Target, the putative HTH-type transcriptional regulator YgaV: MTSSCCAPAALPAAAIDTDDLAALCKAIGHPARLQLLRHLIKHGDCYFGSLADVLPLAASTISKHVSILKEAGLIEGSSDVQRVCYCVRPERLAQLKAMIGAL

Starting design, a 90-residue minibinder: GNEEEEIDEEAQELIEAFEFTKNMAKRMLRLGDYDKEEIEDPIDDHKYLKRRIEKFLKKNPGDSPKIKELKEKFAELKKMLKELIELYNQ

Co-folded model of the target and the binder:
Amino acid sequence: MTSSCCAPAALPAAAIDTDDLAALCKAIGHPARLQLLRHLIKHGDCYFGSLADVLPLAASTISKHVSILKEAGLIEGSSDVQRVCYCVRPERLAQLKAMIGAL
Amino acid sequence: GNEEEEIDEEAQELIEAFEFTKNMAKRMLRLGDYDKEEIEDPIDDHKYLKRRIEKFLKKNPGDSPKIKELKEKFAELKKMLKELIELYNQ
């Protein structure tokens, strides 16, 4: 009976918002978006360069990837008269890591 | 000297860019779970890279081993682009 399959969980797991986790996983589930996200994490602060230096893709494709990461809340970006910048949202990244770890 | 090394480094970067865009397109096609509109992205990316390689090769008419390698990848790129466009137009 209980000895045939798996050990029972030692502690109750924290609740996972499965809809949110699925959306986050879908947002990072693309090689270009992972490369973009990893580049922004490496900088730690906001990235003040062209994303064309990060991804060897058409501007239209990069724009779609940025929008997907923004909609998931993983990055934020602004542009002003002088420059464009992109930053990882560290609290959102921590949420993703915590939910993955609680599976 | 340094100029030839810089040219070969740029050629290598273009080769790697092609491998990246090719592998993404092949993965999309292998999985088979894509809309017709999703084929537009790899078409756009291959066209962008095609223009970059054309500009590079016009600017650098040499025939170093790295440039020869790039020319082989460029032929592969053009074939892949044709296949993507044919698929899009089905």

The site on YgaV comprised a patch formed by His30, Pro31, Ala32 and Gln35, a nonpolar loop from Leu55 to Ala58, and the polar Ser60, Thr61 and Lys64. Ala17, Phe20 and Met24 of the binder's first helix together covered the patch and part of the loop. From its second helix, Tyr48 lay along the loop, while Asp41, Asp44 and Asp45 faced the polar residues. All structures and outcomes here were computed predictions, not measurements. Each candidate was made from the template, the best design up to that point, and compared with it.

F20M+D44S+D45N was predicted to bind far worse. The mutations removed the ring bridging the target's patch and loop, along with two carboxylates that had hydrogen-bonded to target Ala58, Ser60 and Thr61. No reliable pose emerged to show which loss mattered.

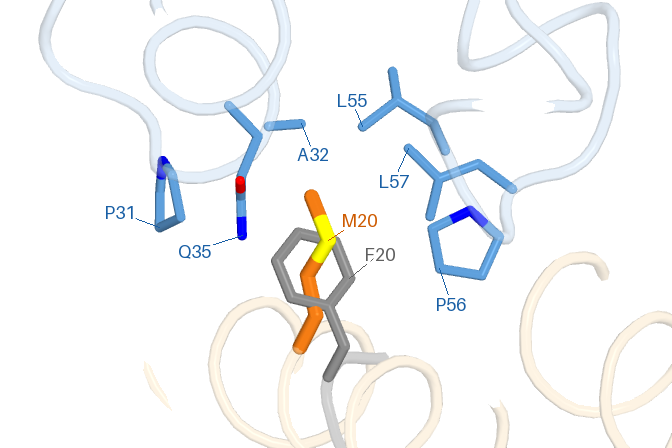
F20M is shown with the old side chain in gray, the new one in orange, and target Pro31, Ala32, Gln35 and Leu55 to Leu57 in blue. Dashes in these pictures mark polar contacts in a single prediction; a bond that most other predictions lack is treated as absent in the text.

D41P+Y48W ranked lower. Tryptophan kept the tyrosine's loop contacts, but proline traded a salt bridge to target Lys64 for packing and a backbone hydrogen bond with Thr61. Binder Met24 also lost touch with target Leu57. The missing charge pair or helix strain from proline may have contributed.

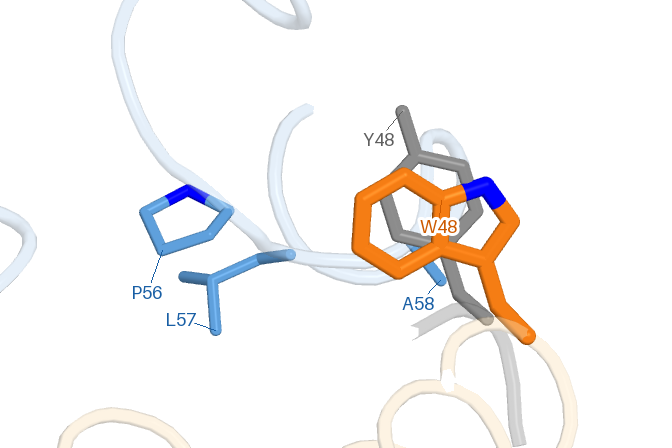
Y48W is shown beside target Pro56, Leu57 and Ala58.

With F20V+D41Y+Y48N, predicted binding was reduced. Val20 reached only target Pro56, and Asn48 only target Ala58. Tyr41 lay against the target's polar residues and binder Glu38 took over the salt bridge to Lys64, apparently without making up for the lost aromatic packing.

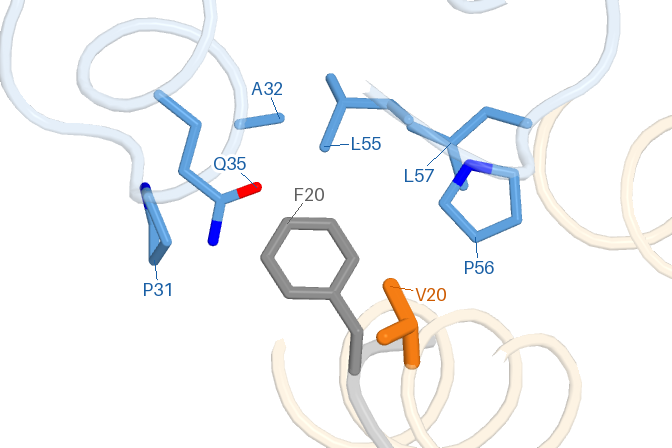
F20V is shown with target Pro31, Ala32, Gln35 and Leu55 to Leu57.

D41E+D45N+R52H ranked far lower. The longer Glu41 left target Lys64 to hydrogen-bond with His30 and His65, and Asn45 lost the aspartate's bonds to target Ala58 and Thr61. Binder Phe20 slipped off target Leu57. Position 52 had little contact to lose.

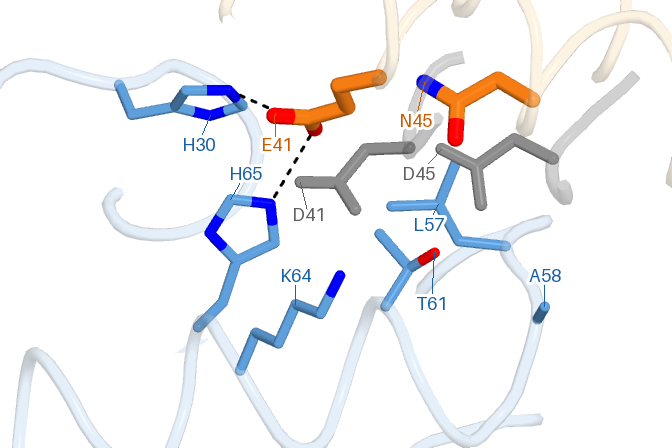
D45N and D41E are shown with target His30, Leu57, Ala58, Thr61, Lys64 and His65.

E13K+L49N improved predicted binding and became the template. Leu49, on the binder's second helix, had made no lasting contact, whereas asparagine hydrogen-bonded to the backbone of target Pro56. Loops often leave backbone groups free for such an amide. This bond was the likelier cause, although the charge reversal at binder position 13, which touched no target residue steadily, was not tested separately.

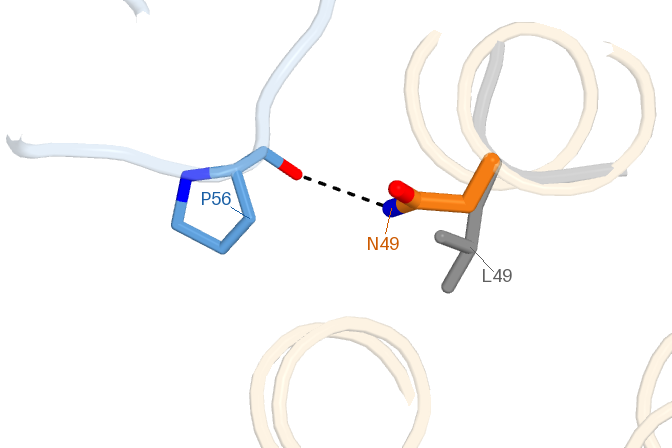
L49N is shown next to target Pro56.

Predicted binding fell sharply with F20Y+D45E, and the binder could not be placed with confidence. Both mutations were conservative, but an added hydroxyl may have fitted poorly between target Ala32 and Leu57, and an added methylene may have carried the carboxylate past target Ala58 and Thr61.

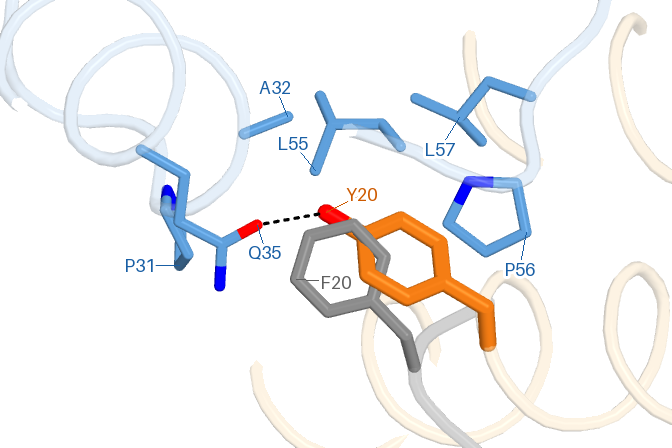
F20Y is shown among target Pro31, Ala32, Gln35 and Leu55 to Leu57.

A17P+D44N+R52Y ranked far below the template and gave no dependable pose. Ala17 had rested on target Pro56, Asp44 had bonded to target Ser60, and Arg52 had only grazed the loop. Proline, lacking a backbone NH, could have distorted the first helix close to binder Phe20.

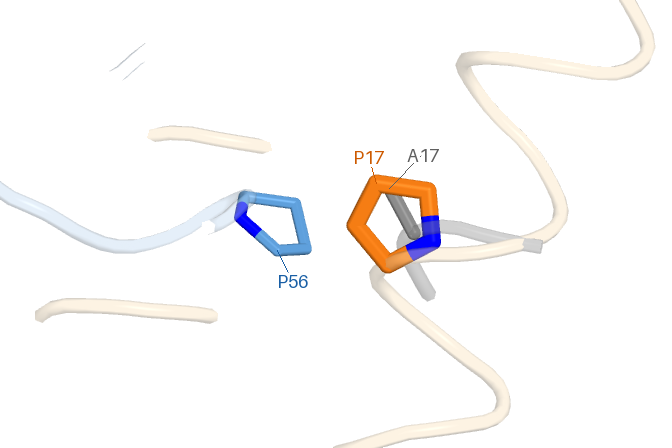
A17P, laid onto the earlier design's pose, is shown with target Pro56.

M24F+D45S was predicted to bind much worse, and its placement was uncertain. A rigid ring may have crowded the space that flexible methionine had filled between the target's patch and Leu57. Serine was probably too short to reproduce both hydrogen bonds of binder Asp45.

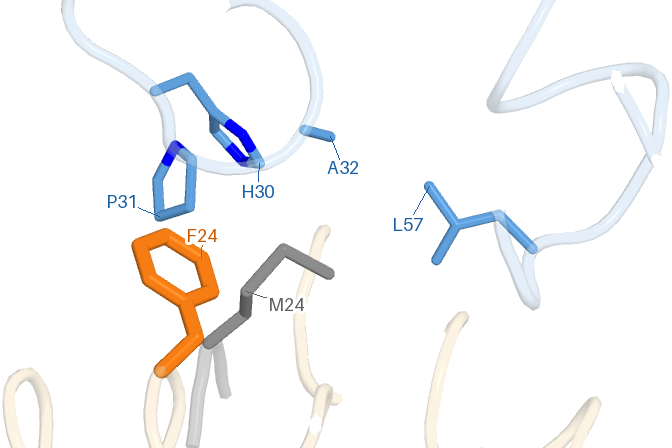
M24F is shown with target His30, Pro31, Ala32 and Leu57.

R27M+D45K greatly reduced predicted binding, leaving no trustworthy pose. Binder Arg27 had only brushed target Pro31, so position 45 was the stronger suspect: a long, positive lysine could not accept hydrogen bonds from the target's Ala58 backbone and Thr61.

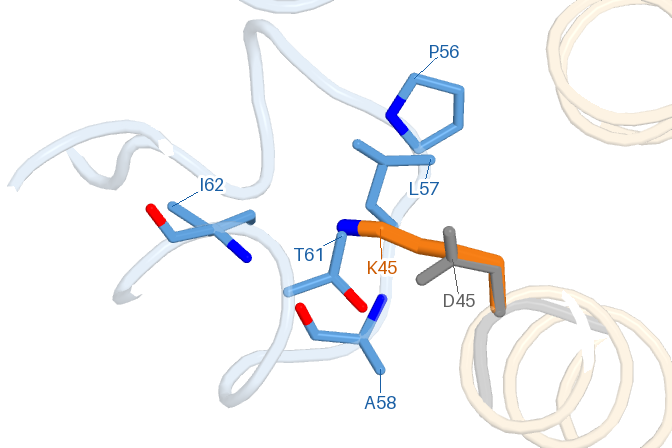
D45K, laid onto the earlier design's pose, is shown with target Pro56 to Ala58, Thr61 and Ile62.

T21V+M24L+D44A ranked higher and was carried forward. Val21, like threonine, just skimmed the target's loop. Leu24 kept target His30, Pro31 and Leu57 but not Ala32, and Ala44 gave up the bond to target Ser60. Meanwhile binder Arg27 settled against target Pro31 and hydrogen-bonded to the Gly29 backbone. The first helix may have seated better, though no single mutation could be credited.

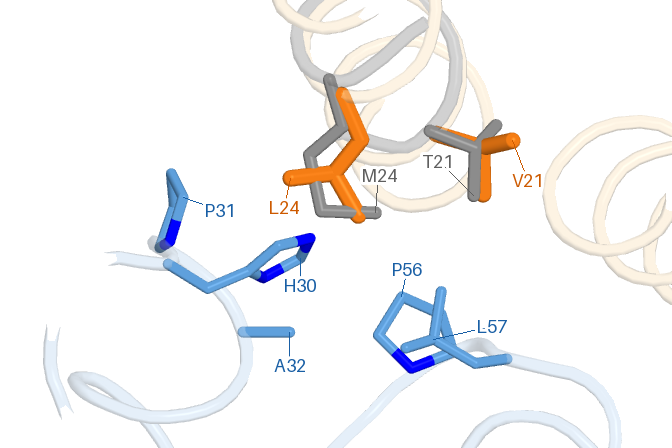
M24L and T21V are shown with target His30 to Ala32, Pro56 and Leu57.

F20V+D41S+D45E ranked far lower. It shrank the central aromatic side chain, removed an acid paired with target Lys64 and lengthened the one bonded to target Ala58 and Thr61. Without a credible pose, the new contacts could not be read.

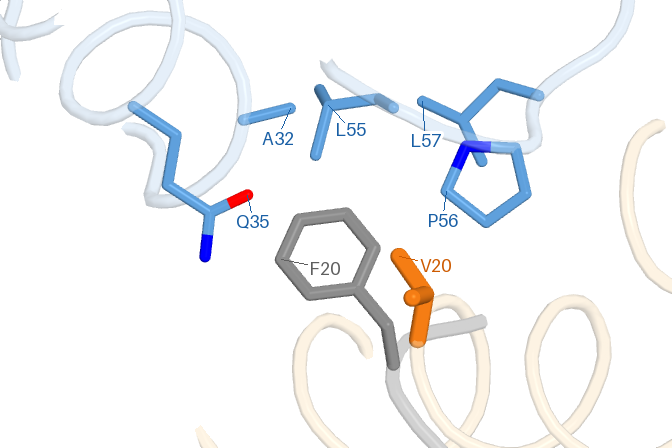
F20V is shown beside target Ala32, Gln35 and Leu55 to Leu57.

K55R+A75K left predicted binding essentially unchanged, and the template was kept. These positions, on the binder's second and third helices, had no persistent contact with the target before or after.

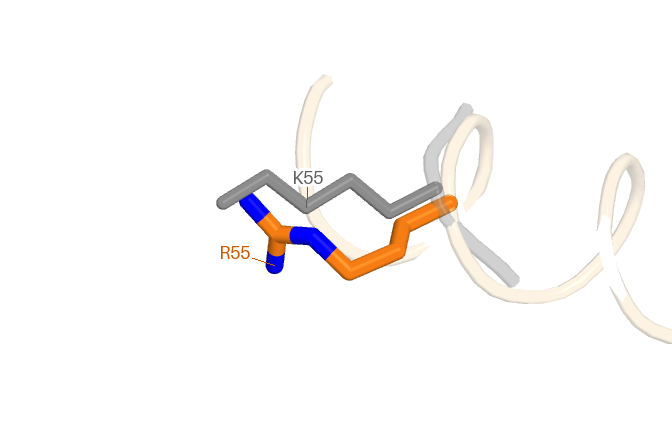
K55R is shown with no target residue near enough to draw.

For D41L+D45N+R52A, predicted binding was much reduced and the pose unresolved. Leucine could not form the salt bridge to target Lys64, and asparagine removed the charge facing target Ala58 and Thr61. These changes probably outweighed losing Arg52's glancing contact with target Pro56.

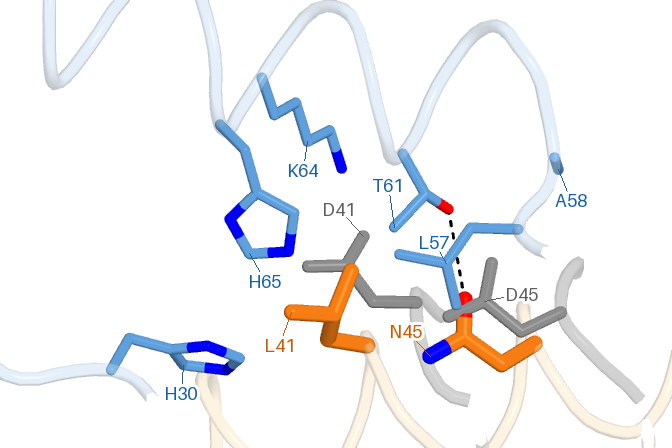
D45N and D41L are shown with target His30, Leu57, Ala58, Thr61, Lys64 and His65.

E6K+K26L+P42Q was predicted to bind better and became the template. None of these positions held a target contact before or after, but binder Glu37 gained a salt bridge to target Lys64 alongside that of Asp41. Replacing Pro42 might have regularized the second helix, though the contacts did not reveal which mutation was responsible.

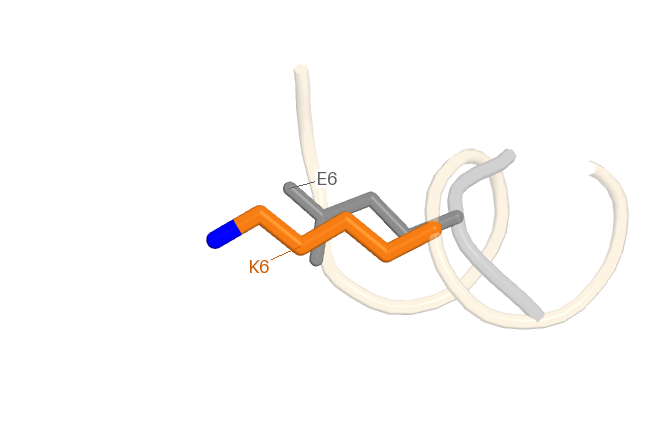
E6K is shown with no target residue within drawing distance.

F20M+D45N+Y48D ranked far lower. Here Asn45 kept the aspartate's hydrogen bonds, which pointed toward the lost rings. Met20 no longer reached target Gln35 or Leu57, and Asp48, a charge beside a nonpolar loop, touched only target Ala58. Binder Asn49 also lost its bond to target Pro56.

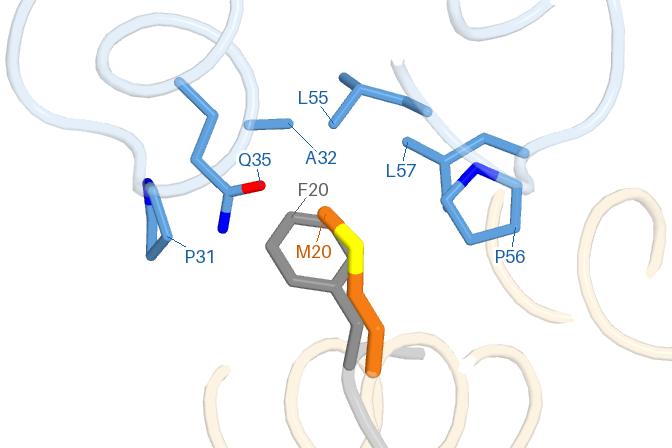
F20M is shown with target Pro31, Ala32, Gln35 and Leu55 to Leu57.

L24P+E37P+Y48R was predicted to bind far worse. Pro24 lost target His30 and Pro31, and Pro37 could not pair with target Lys64. Arg48 found a hydrogen bond to the target's Leu57 backbone, but binder Arg27 and Asn49 both lost theirs, suggesting that a proline in each helix had disturbed the wider fit.

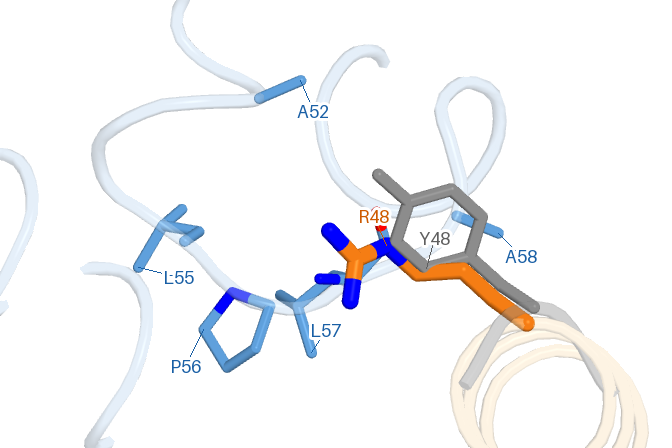
Y48R is shown beside target Ala52 and Leu55 to Ala58.

F20N+R27V+N49F brought a large drop in predicted binding. Asn20 hydrogen-bonded to target Gln35 but retained packing only with Pro56. The nonpolar Val27 and Phe49 could not replace the side-chain bonds to the target's Gly29 and Pro56 backbone, and binder Tyr48 lost its contact with target Pro56.

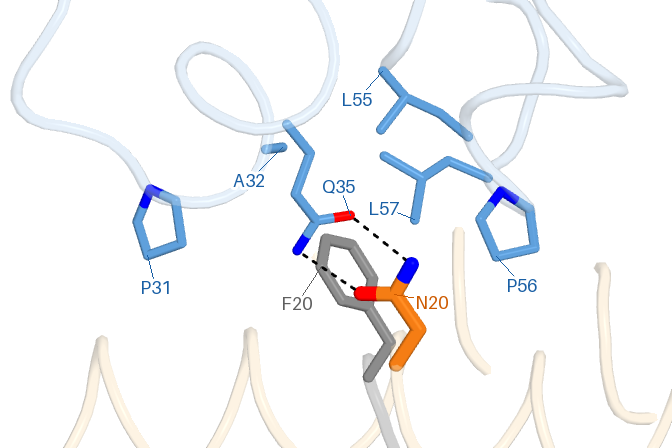
F20N is shown among target Pro31, Ala32, Gln35 and Leu55 to Leu57.

R27K+E37A+Y48F ranked lower. Phe48 covered the same loop residues as tyrosine. Lys27, despite keeping the charge, lost the bond to target Gly29 and most of the packing on His30 and Pro31, and Ala37 gave up its link to target Lys64. Those losses seemed likelier causes than the missing hydroxyl.

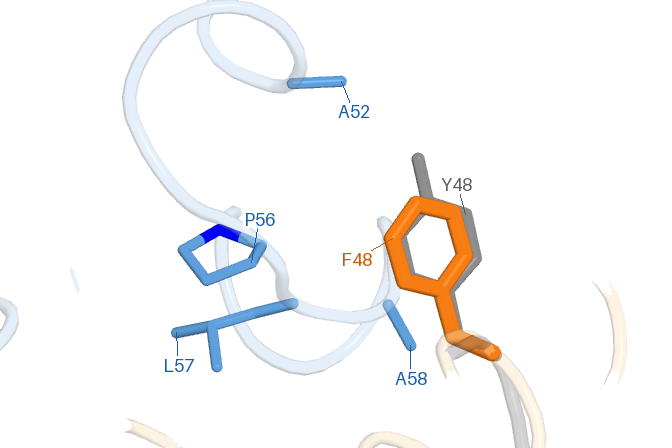
Y48F is shown with target Ala52, Pro56, Leu57 and Ala58.

L24F+A44S+N49F was predicted to bind much worse and yielded no convincing pose. Phe24 may again have been too bulky beside target His30 and Pro31, while Phe49 removed the amide bonded to target Pro56. Binder Ala44 had made only marginal contact.

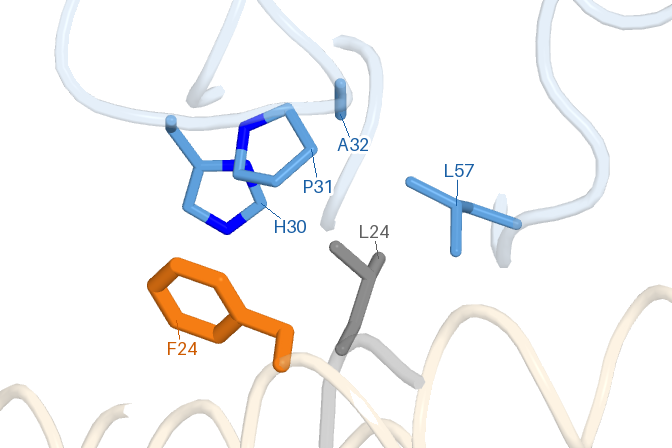
L24F is shown with target His30, Pro31, Ala32 and Leu57.

The best design carried E6K+E13K+T21V+M24L+K26L+P42Q+D44A+L49N, had a confidently modelled interface and ranked far above the start: GNEEEKIDEEAQKLIEAFEFVKNLALRMLRLGDYDKEEIEDQIADHKYNKRRIEKFLKKNPGDSPKIKELKEKFAELKKMLKELIELYNQ

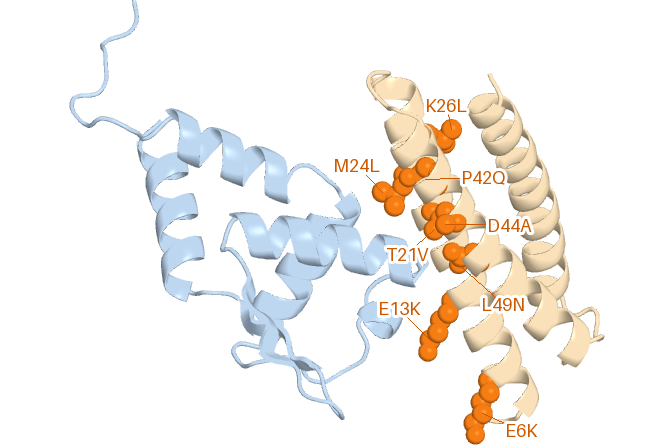
The final complex is shown with the target in pale blue, the binder in pale orange and side chains that differ from the start as orange spheres.

Overall, the predictions favored a binder with a nonpolar center ringed by polar contacts, although mutations always came in groups and individual roles remained inferences. The center called for phenylalanine at binder position 20, spanning the target's patch and loop, and an aromatic ring at 48, with tyrosine retained, along target Pro56 to Ala58. A small alanine at 17 rested on target Pro56, and leucine or methionine at 24 suited target His30 and Pro31.

Around this center, the predictions favored aspartate at binder position 45 for the target's Ala58 backbone and Thr61; every candidate that replaced it ranked far lower. They also favored arginine at 27 and asparagine at 49 for the backbone of target Gly29 and Pro56, and acids at 37 and 41 for target Lys64. The bond from position 44 to target Ser60 was dispensable. The changes to avoid, by these predictions, were new prolines in the contacting helices, phenylalanine at 24 or 49, small or charged residues at 48, and even conservative substitutes for binder Phe20 and Asp45.